The target was a DUF1811 family protein from Virgibacillus, possibly a single domain of it.

Target sequence: MAHPYKRYSIEQLQAEEELLREKLQKAEALGQRNYIAVHRRKIEIVRSYMLDASAFRPGDMRELKEDHEHYFKIDEVSGVVAWGHRIHKGNHETSGEREAVLLDLLGEKSK

Starting nanobody, numbered sequentially along the chain: DVQLVESGGGLVQPGGSLRLSCAASESIDFAYLMAWYRQGPGEQRELVAVITGDGSTGYADSVKGRFTISRDNAKNMVYLLMSNLRPEDTAVYYCNRFDEDPWGQGTQVTVSS

In silico complex, binder last:
Amino acid sequence: MAHPYKRYSIEQLQAEEELLREKLQKAEALGQRNYIAVHRRKIEIVRSYMLDASAFRPGDMRELKEDHEHYFKIDEVSGVVAWGHRIHKGNHETSGEREAVLLDLLGEKSK
Amino acid sequence: DVQLVESGGGLVQPGGSLRLSCAASESIDFAYLMAWYRQGPGEQRELVAVITGDGSTGYADSVKGRFTISRDNAKNMVYLLMSNLRPEDTAVYYCNRFDEDPWGQGTQVTVSS
Repeated sequence: MAHPYKRYSIEQLQAEEELLREKLQKAEALGQRNYIAVHRRKIEIVRSYMLDASAFRPGDMRELKEDHEHYFKIDEVSGVVAWGHRIHKGNHETSGEREAVLLDLLGEKSK
Repeated sequence: DVQLVESGGGLVQPGGSLRLSCAASESIDFAYLMAWYRQGPGEQRELVAVITGDGSTGYADSVKGRFTISRDNAKNMVYLLMSNLRPEDTAVYYCNRFDEDPWGQGTQVTVSS
């Protein structure tokens, strides 16, 4: 079964992101909170497909774009998702359960 | 709006199997991630399994090798096949478009020794 975004060229992914950002702007202007959330998630997915997944490796400590108190320590990458745990920056404690994060939500490697 | 309805839960003995189903109210985009979560008594909701639109899967360590997530986009269905169930798998199970509001009511799985 073919997956649409996996088969998109980078140019097609960029065009899809542009369309989704237009939809997001319209949803924001109309105060449509559910549509805002949906369009934001779709943009994150599209952007994750633009990334080179092989650049994200088990053992990486990554910044999180939406959580500045933790790093994300990757233990597995599957498709456009990294699995791992949050690590508190201040005390280096592992925080919470193992979770999955879209690659677009990860920032630069620590160190 | 996509509505997701979980079903297939129940009471099962340790070592047993269950197949959970997640029905979507409208067509699921191939680009969407679909996931199963669970929440045990007094615990935070945790991610159990994920499946991408291209069919790649990932699992929490506690269920890897025992649970299988799958999807049938033509039928707007996502499934979780649970095998070799343990008492610690007791939880309300939810499907979701990767941690997006709103959440469904979930389906209760109880594994009793």

Nothing here was measured: the structures and all effects on binding came from a structure prediction model and are best read as plausible guesses.

The first candidate carried F30L in CDR1 and ranked lower than the starting design, which remained the reference. The phenylalanine had rested against target H3 and P4, whereas with leucine the nanobody could not be placed reliably. Leucine is also hydrophobic, so the size or flat face of the ring may have mattered beside this target loop.

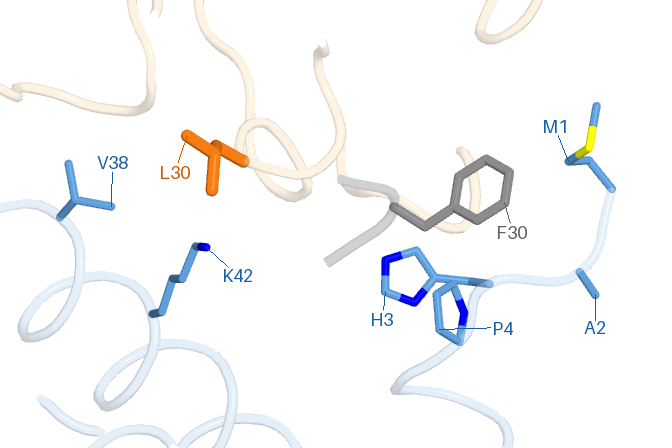
F30L overlaid on the reference pose near target H3 and P4, with the old side chain in gray, the new one in orange and target residues in blue. Each close-up shows one of several predicted models, with close polar atoms joined by dashes; the text counts only contacts that most of the models share.

With G53Q in CDR2, predicted affinity fell. The glycine had only grazed target Y49, and the glutamine variant had no well-defined binding mode. So faint a contact explained little, though the loop may have needed the small size or backbone freedom of glycine.

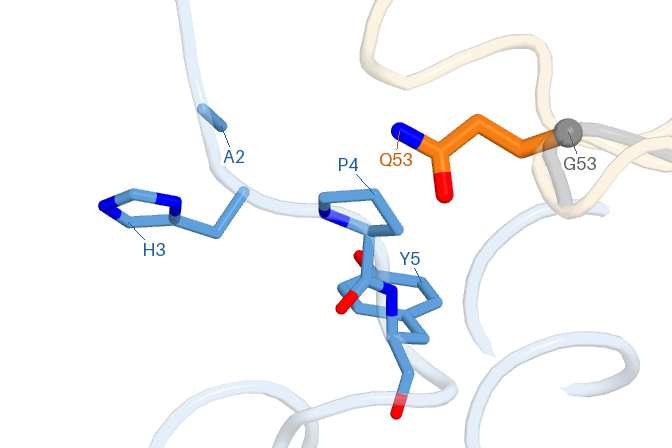
G53Q, shown with target A2, H3, P4 and Y5.

D54G, one position further along CDR2, was predicted to be deleterious. The aspartate had lain against target K6 and formed a salt bridge with it, and without it no dependable complex emerged. Losing the charge pair was a likely cause, perhaps compounded by the flexibility of a run of glycines.

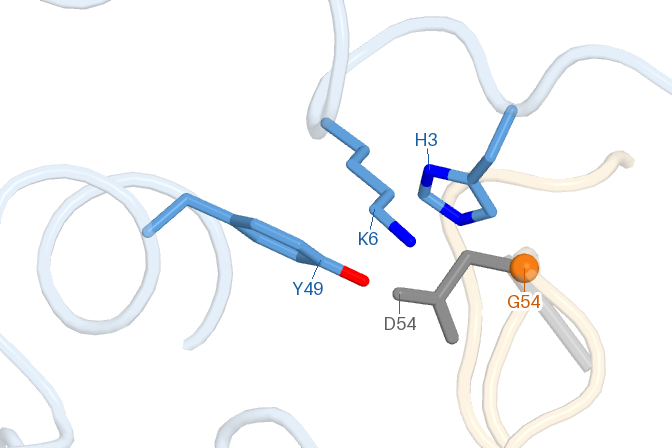
D54G overlaid on the reference pose, with target H3, K6 and Y49.

The next candidate combined A31L in CDR1 with E100S and D101G in CDR3; it outperformed the start in silico and became the reference. Where alanine had touched target Y5, leucine reached the helical target residues E16 and V46. Binder E100 had leaned on target R41, which serine only brushed, and position 101 had no lasting contact in either form. Elsewhere, binder F30 gained target Y49 and binder L33 gained target V80, while binder D54 stopped packing against target K6. Better hydrophobic packing by CDR1 was a plausible explanation, but none of the changes was tested alone.

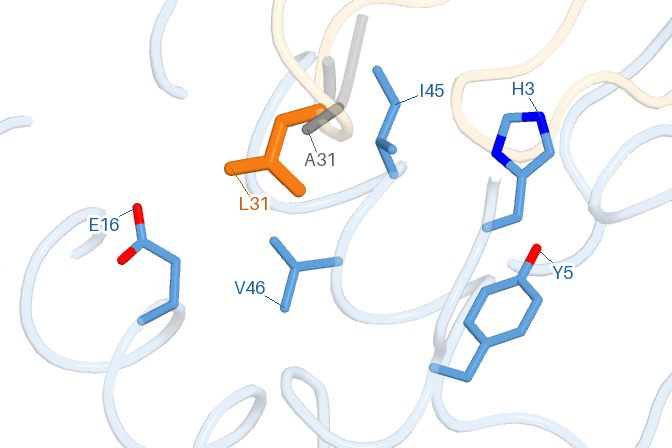
A31L, shown with target Y5, E16, I45 and V46.

Predicted affinity rose when S56H was added in CDR2, and the change was carried forward. Serine had scarcely reached target S78 and G79, where a strand gives way to a loop, but histidine packed against both. Its ring probably covered backbone that these small residues left accessible. In CDR1, binder F30 also picked up target R7, and binder L31 picked up target Y8.

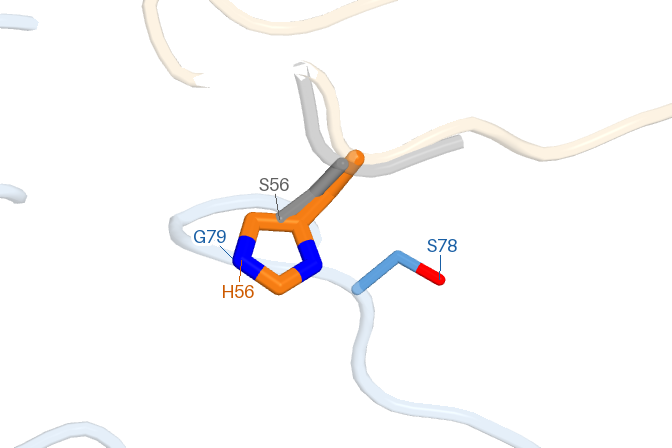
S56H beside target S78 and G79.

F30R and L31F in CDR1, together with Y59W in CDR2, ranked far lower than the reference. Binder F30 had been nestled among target K6, R7, Y8 and Y49, and binder L31 among target Y8, E16, K42 and V46. Binder Y59 had made a backbone hydrogen bond to target R98. The candidate could not be positioned with confidence. An arginine next to target K6 and R7 may have been repelled, and the larger rings may have been crowded, but these effects could not be separated.

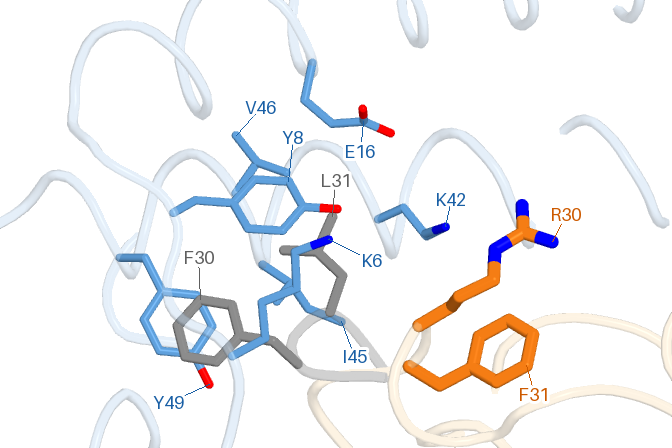
L31F and F30R overlaid on the reference pose, with target K6, Y8, E16, K42, V46 and Y49.

G58L in CDR2 was predicted to be strongly deleterious. Glycine had made glancing contact with target W83, whereas leucine met target N34 and Y35 in a shifted pose. Binder V50 lost target W83, and binder F30 and L31 lost target R7 and Y8, respectively. There was presumably too little room for leucine in the original arrangement, so its new contacts came at the expense of established ones.

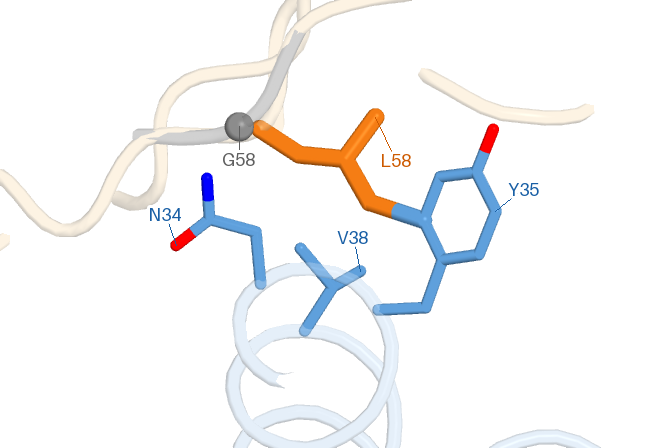
G58L with target N34, Y35 and V38, the reference binder superimposed on the new pose.

Predicted affinity fell sharply with L33G in CDR1. Leucine had bridged target I45, on a helix, and target V80, in a loop, and the glycine variant found no convincing placement. Removing the side chain probably left this hydrophobic patch unfilled and may also have loosened CDR1.

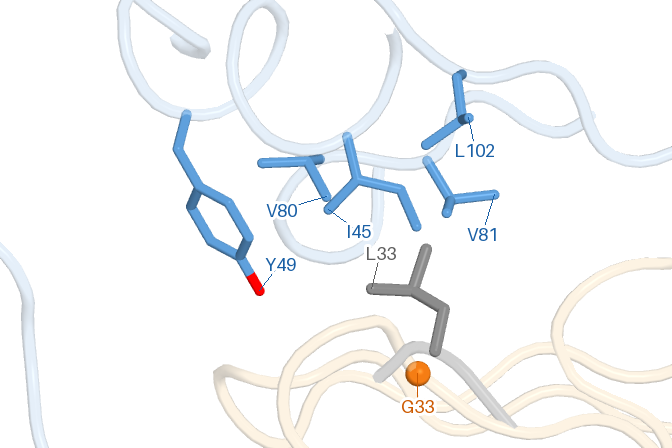
L33G overlaid on the reference pose, with target I45, Y49, V80, V81 and L102.

A candidate with one change in each CDR, L33P, D54E and P102S, was far inferior by the score. Proline at 33 kept target I45 but lost V80. Binder D54, by now paired with target R7, became a glutamate that lay against target Y49 without that salt bridge, and serine at 102 gave up the contact with target N34. Although binder Y32 gained target I45, binder F30 lost target Y49 and binder L31 lost target E16 and V46. The pattern suggested disturbed CDR1 packing, without singling out one change.

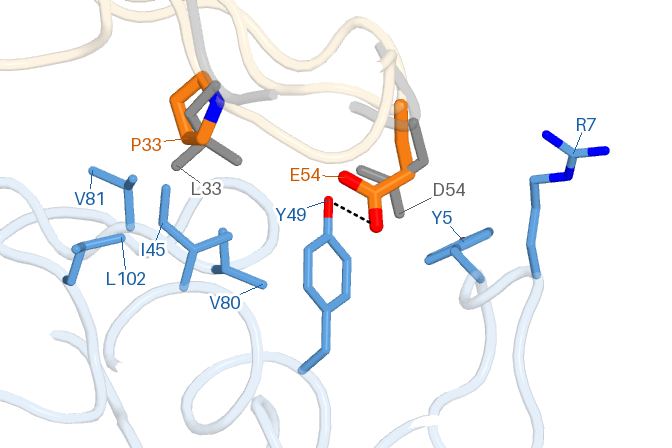
L33P and D54E, shown with target R7, I45, Y49 and V80.

L33Y alone underperformed the reference by a wide margin in silico. Tyrosine retained target I45 and V80, added V81 and L102, and formed a hydrogen bond to target Y49. Binder F98 also gained target V81, but binder L31, H56 and F98 stopped packing against target Y8, S78 and R41, respectively. The richer local contacts did not explain the result. Possibly the bulky ring fitted only by displacing other parts of the interface, which, taken with L33G, suggested a site suited to a medium-sized aliphatic side chain.

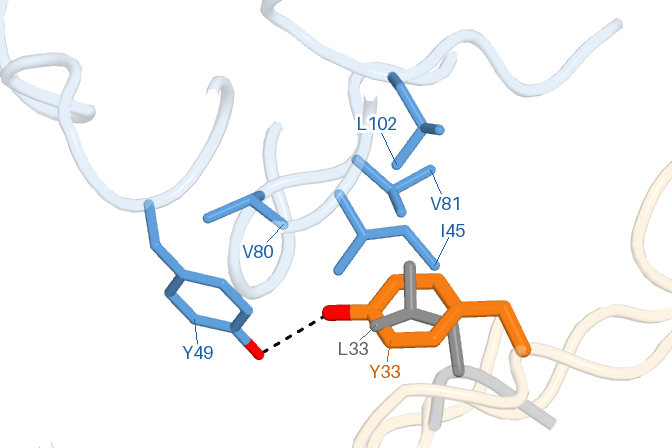
L33Y among target I45, Y49, V80, V81 and L102.

D29G in CDR1 was predicted to be beneficial, and this candidate became the reference. Aspartate had only skimmed target Y8, and glycine made no persistent contact. The other differences lay elsewhere: binder Y32 gained a hydrogen bond to target K42, while binder F98 lost its packing against target R41. Direct contacts at 29 did not account for the gain, but a more permissive backbone might have let the neighboring CDR1 residues settle better.

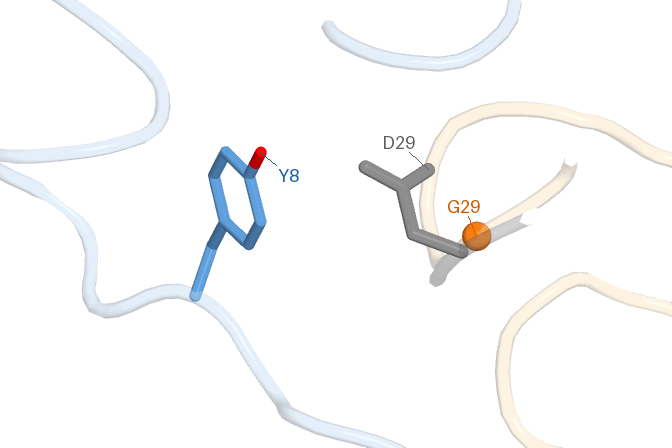
D29G near target Y8.

Combining Y32F and L33R in CDR1 with R97Y in CDR3 made predicted affinity fall steeply. In the reference, binder Y32 had packed and hydrogen-bonded with target K42, binder L33 had covered target I45 and V80, and binder R97 had touched target V38. No trustworthy pose remained. Phenylalanine lacks the tyrosine hydroxyl, and arginine at 33 would bring charge to a hydrophobic patch; either could have contributed, as could the change at 97.

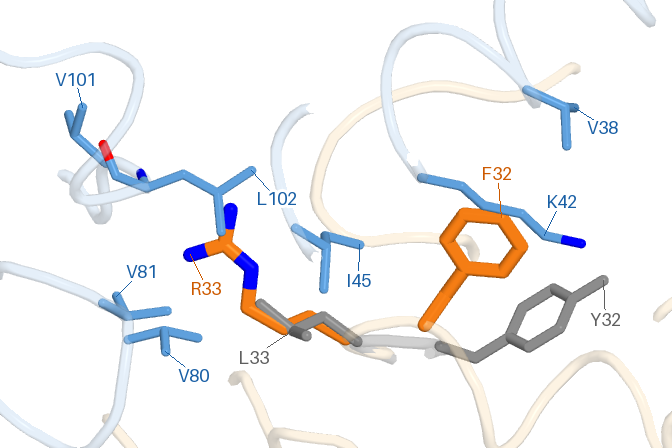
L33R and Y32F overlaid on the reference pose, with target V38, K42, I45 and V80.

The single change Y32D ranked much lower. Although an aspartate could in principle pair with target K42, it held no stable target contact, and both the packing and the hydrogen bond of the tyrosine disappeared. The nanobody shifted, with binder F30 leaving target R7, Y8 and Y49. The reach and ring surface of tyrosine appeared to matter more here than a complementary charge.

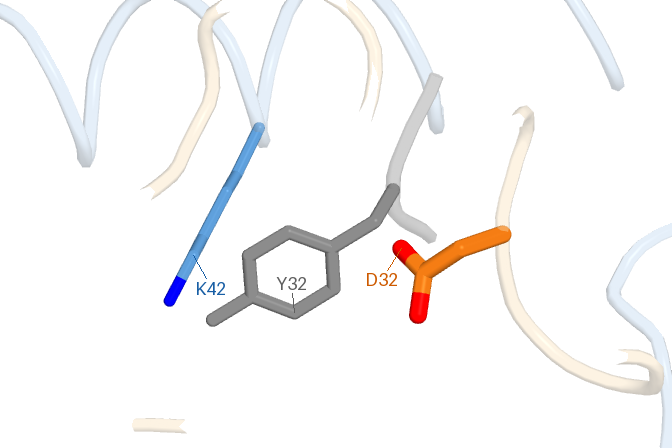
D32 in place of binder Y32 (Y32D), shown with target K42.

F30W and Y32L in CDR1, with H56A in CDR2, were together predicted to be highly deleterious. Tryptophan kept only target Y8 from the cluster that phenylalanine had occupied, leucine lost target K42, and alanine held target S78 but not G79. Binder L31 also came away from target E16 and V46, and the backbone hydrogen bond between binder G53 and target Y49 was lost. New packing of binder F98 and S100 against target R41 evidently did not compensate. With losses at every changed site, no one change could be blamed.

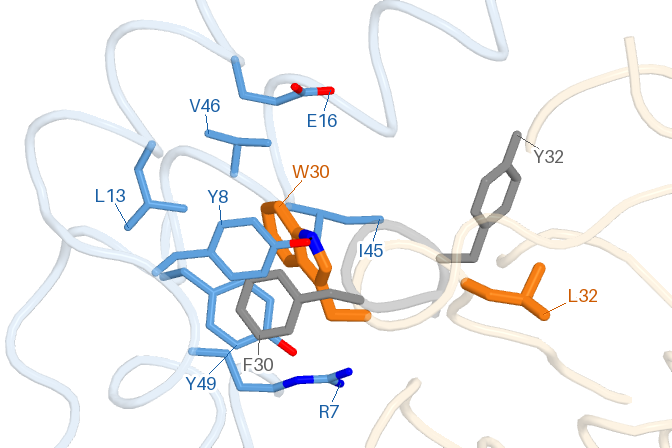
F30W and Y32L, shown with target R7, Y8, E16, V46 and Y49.

By the score, H56D in CDR2 was greatly inferior to the reference. Aspartate still sat against target S78 and G79, so the local contacts did not explain the drop. Further away, binder G53 lost its backbone hydrogen bond to target Y49, and binder framework residues R71 and N73 lost target Y5, while binder L47 gained target A100. A carboxylate is costly to remove from water without a charged partner, which may be why it suited this surface less well than histidine.

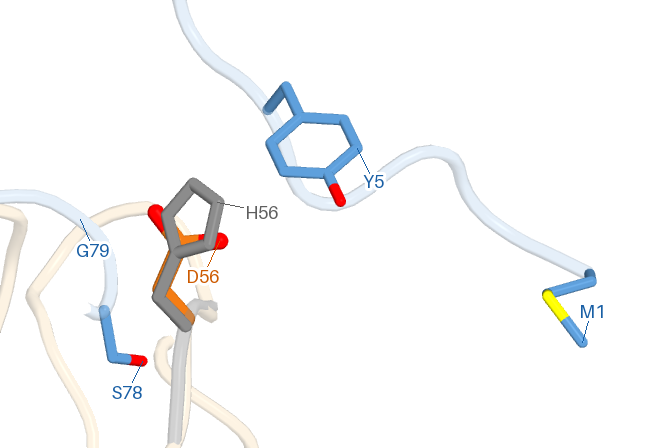
H56D, shown with target M1, Y5, S78 and G79.

P102R in CDR3 was predicted to be neutral, and the reference was kept. Proline had been only marginally in touch with target N34, and arginine found no consistent partner. Tolerance of so different a side chain suggested a position at the margin of the interface.

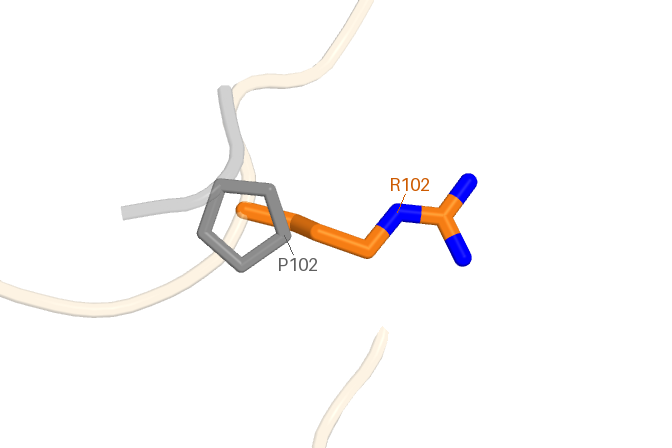
P102R with the reference binder superimposed on the new pose and no target residue near enough to draw.

A candidate carrying F30I in CDR1 with F98L and D99E in CDR3 underperformed heavily in silico. Binder F30 had engaged target K6, R7, Y8 and Y49. Binder F98 had lain on target A100 and L102 and made a backbone hydrogen bond to target R41, which binder D99 also touched. The placement of the variant was too uncertain to assign contacts. Trading both aromatic rings for smaller aliphatic groups may have weakened separate anchors, although the individual effects were unresolved.

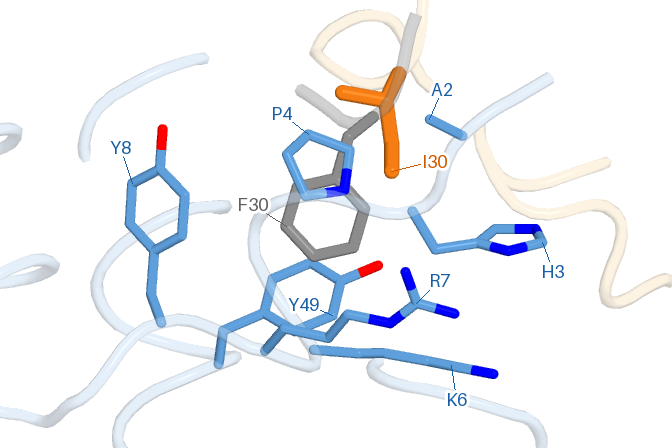
F30I, shown with target K6, R7, Y8 and Y49.

The best design overall was the reference established by D29G, which also carried A31L, S56H, E100S and D101G. It ranked far higher than the start, and its interface was predicted with moderate confidence.

Final sequence: DVQLVESGGGLVQPGGSLRLSCAASESIGFLYLMAWYRQGPGEQRELVAVITGDGHTGYADSVKGRFTISRDNAKNMVYLLMSNLRPEDTAVYYCNRFDSGPWGQGTQVTVSS

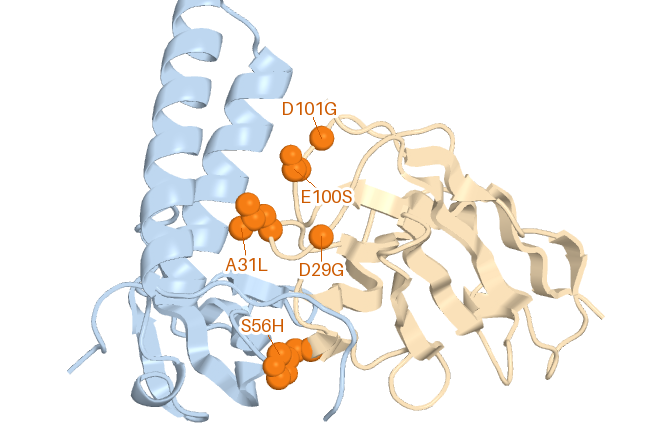
The whole final complex, with the target in pale blue, the binder in pale orange and the side chains that differ from the start as orange spheres.

Against this target, the predictions favored a closely fitted, largely hydrophobic CDR1. That meant phenylalanine at 30 against target K6, R7, Y8 and Y49, leucine at 31 against target Y8, E16 and V46, tyrosine at 32 for target K42, and leucine at 33 between target I45 and V80. Glycine was preferred to aspartate at 29, while support for leucine at 31 came only from combined changes. In CDR2 they favored glycines at 53 and 58, aspartate at 54 near target K6 and R7, and histidine at 56 over target S78 and G79.

The best model also retained contacts that were never tested singly: binder L47 and V50 on target W83, backbone hydrogen bonds from binder T57 and Y59 to target S78 and R98, a salt bridge from binder K64 to target E76, and binder F98 on target A100 and L102. The predictions disfavored replacing the phenyl ring at binder position 30, removing or enlarging the side chain at 33, adding bulk at 53 or 58, removing the acid at 54, and placing aspartate at 32 or 56. Extra contacts at one position were not favored when they came with losses across the rest of the interface.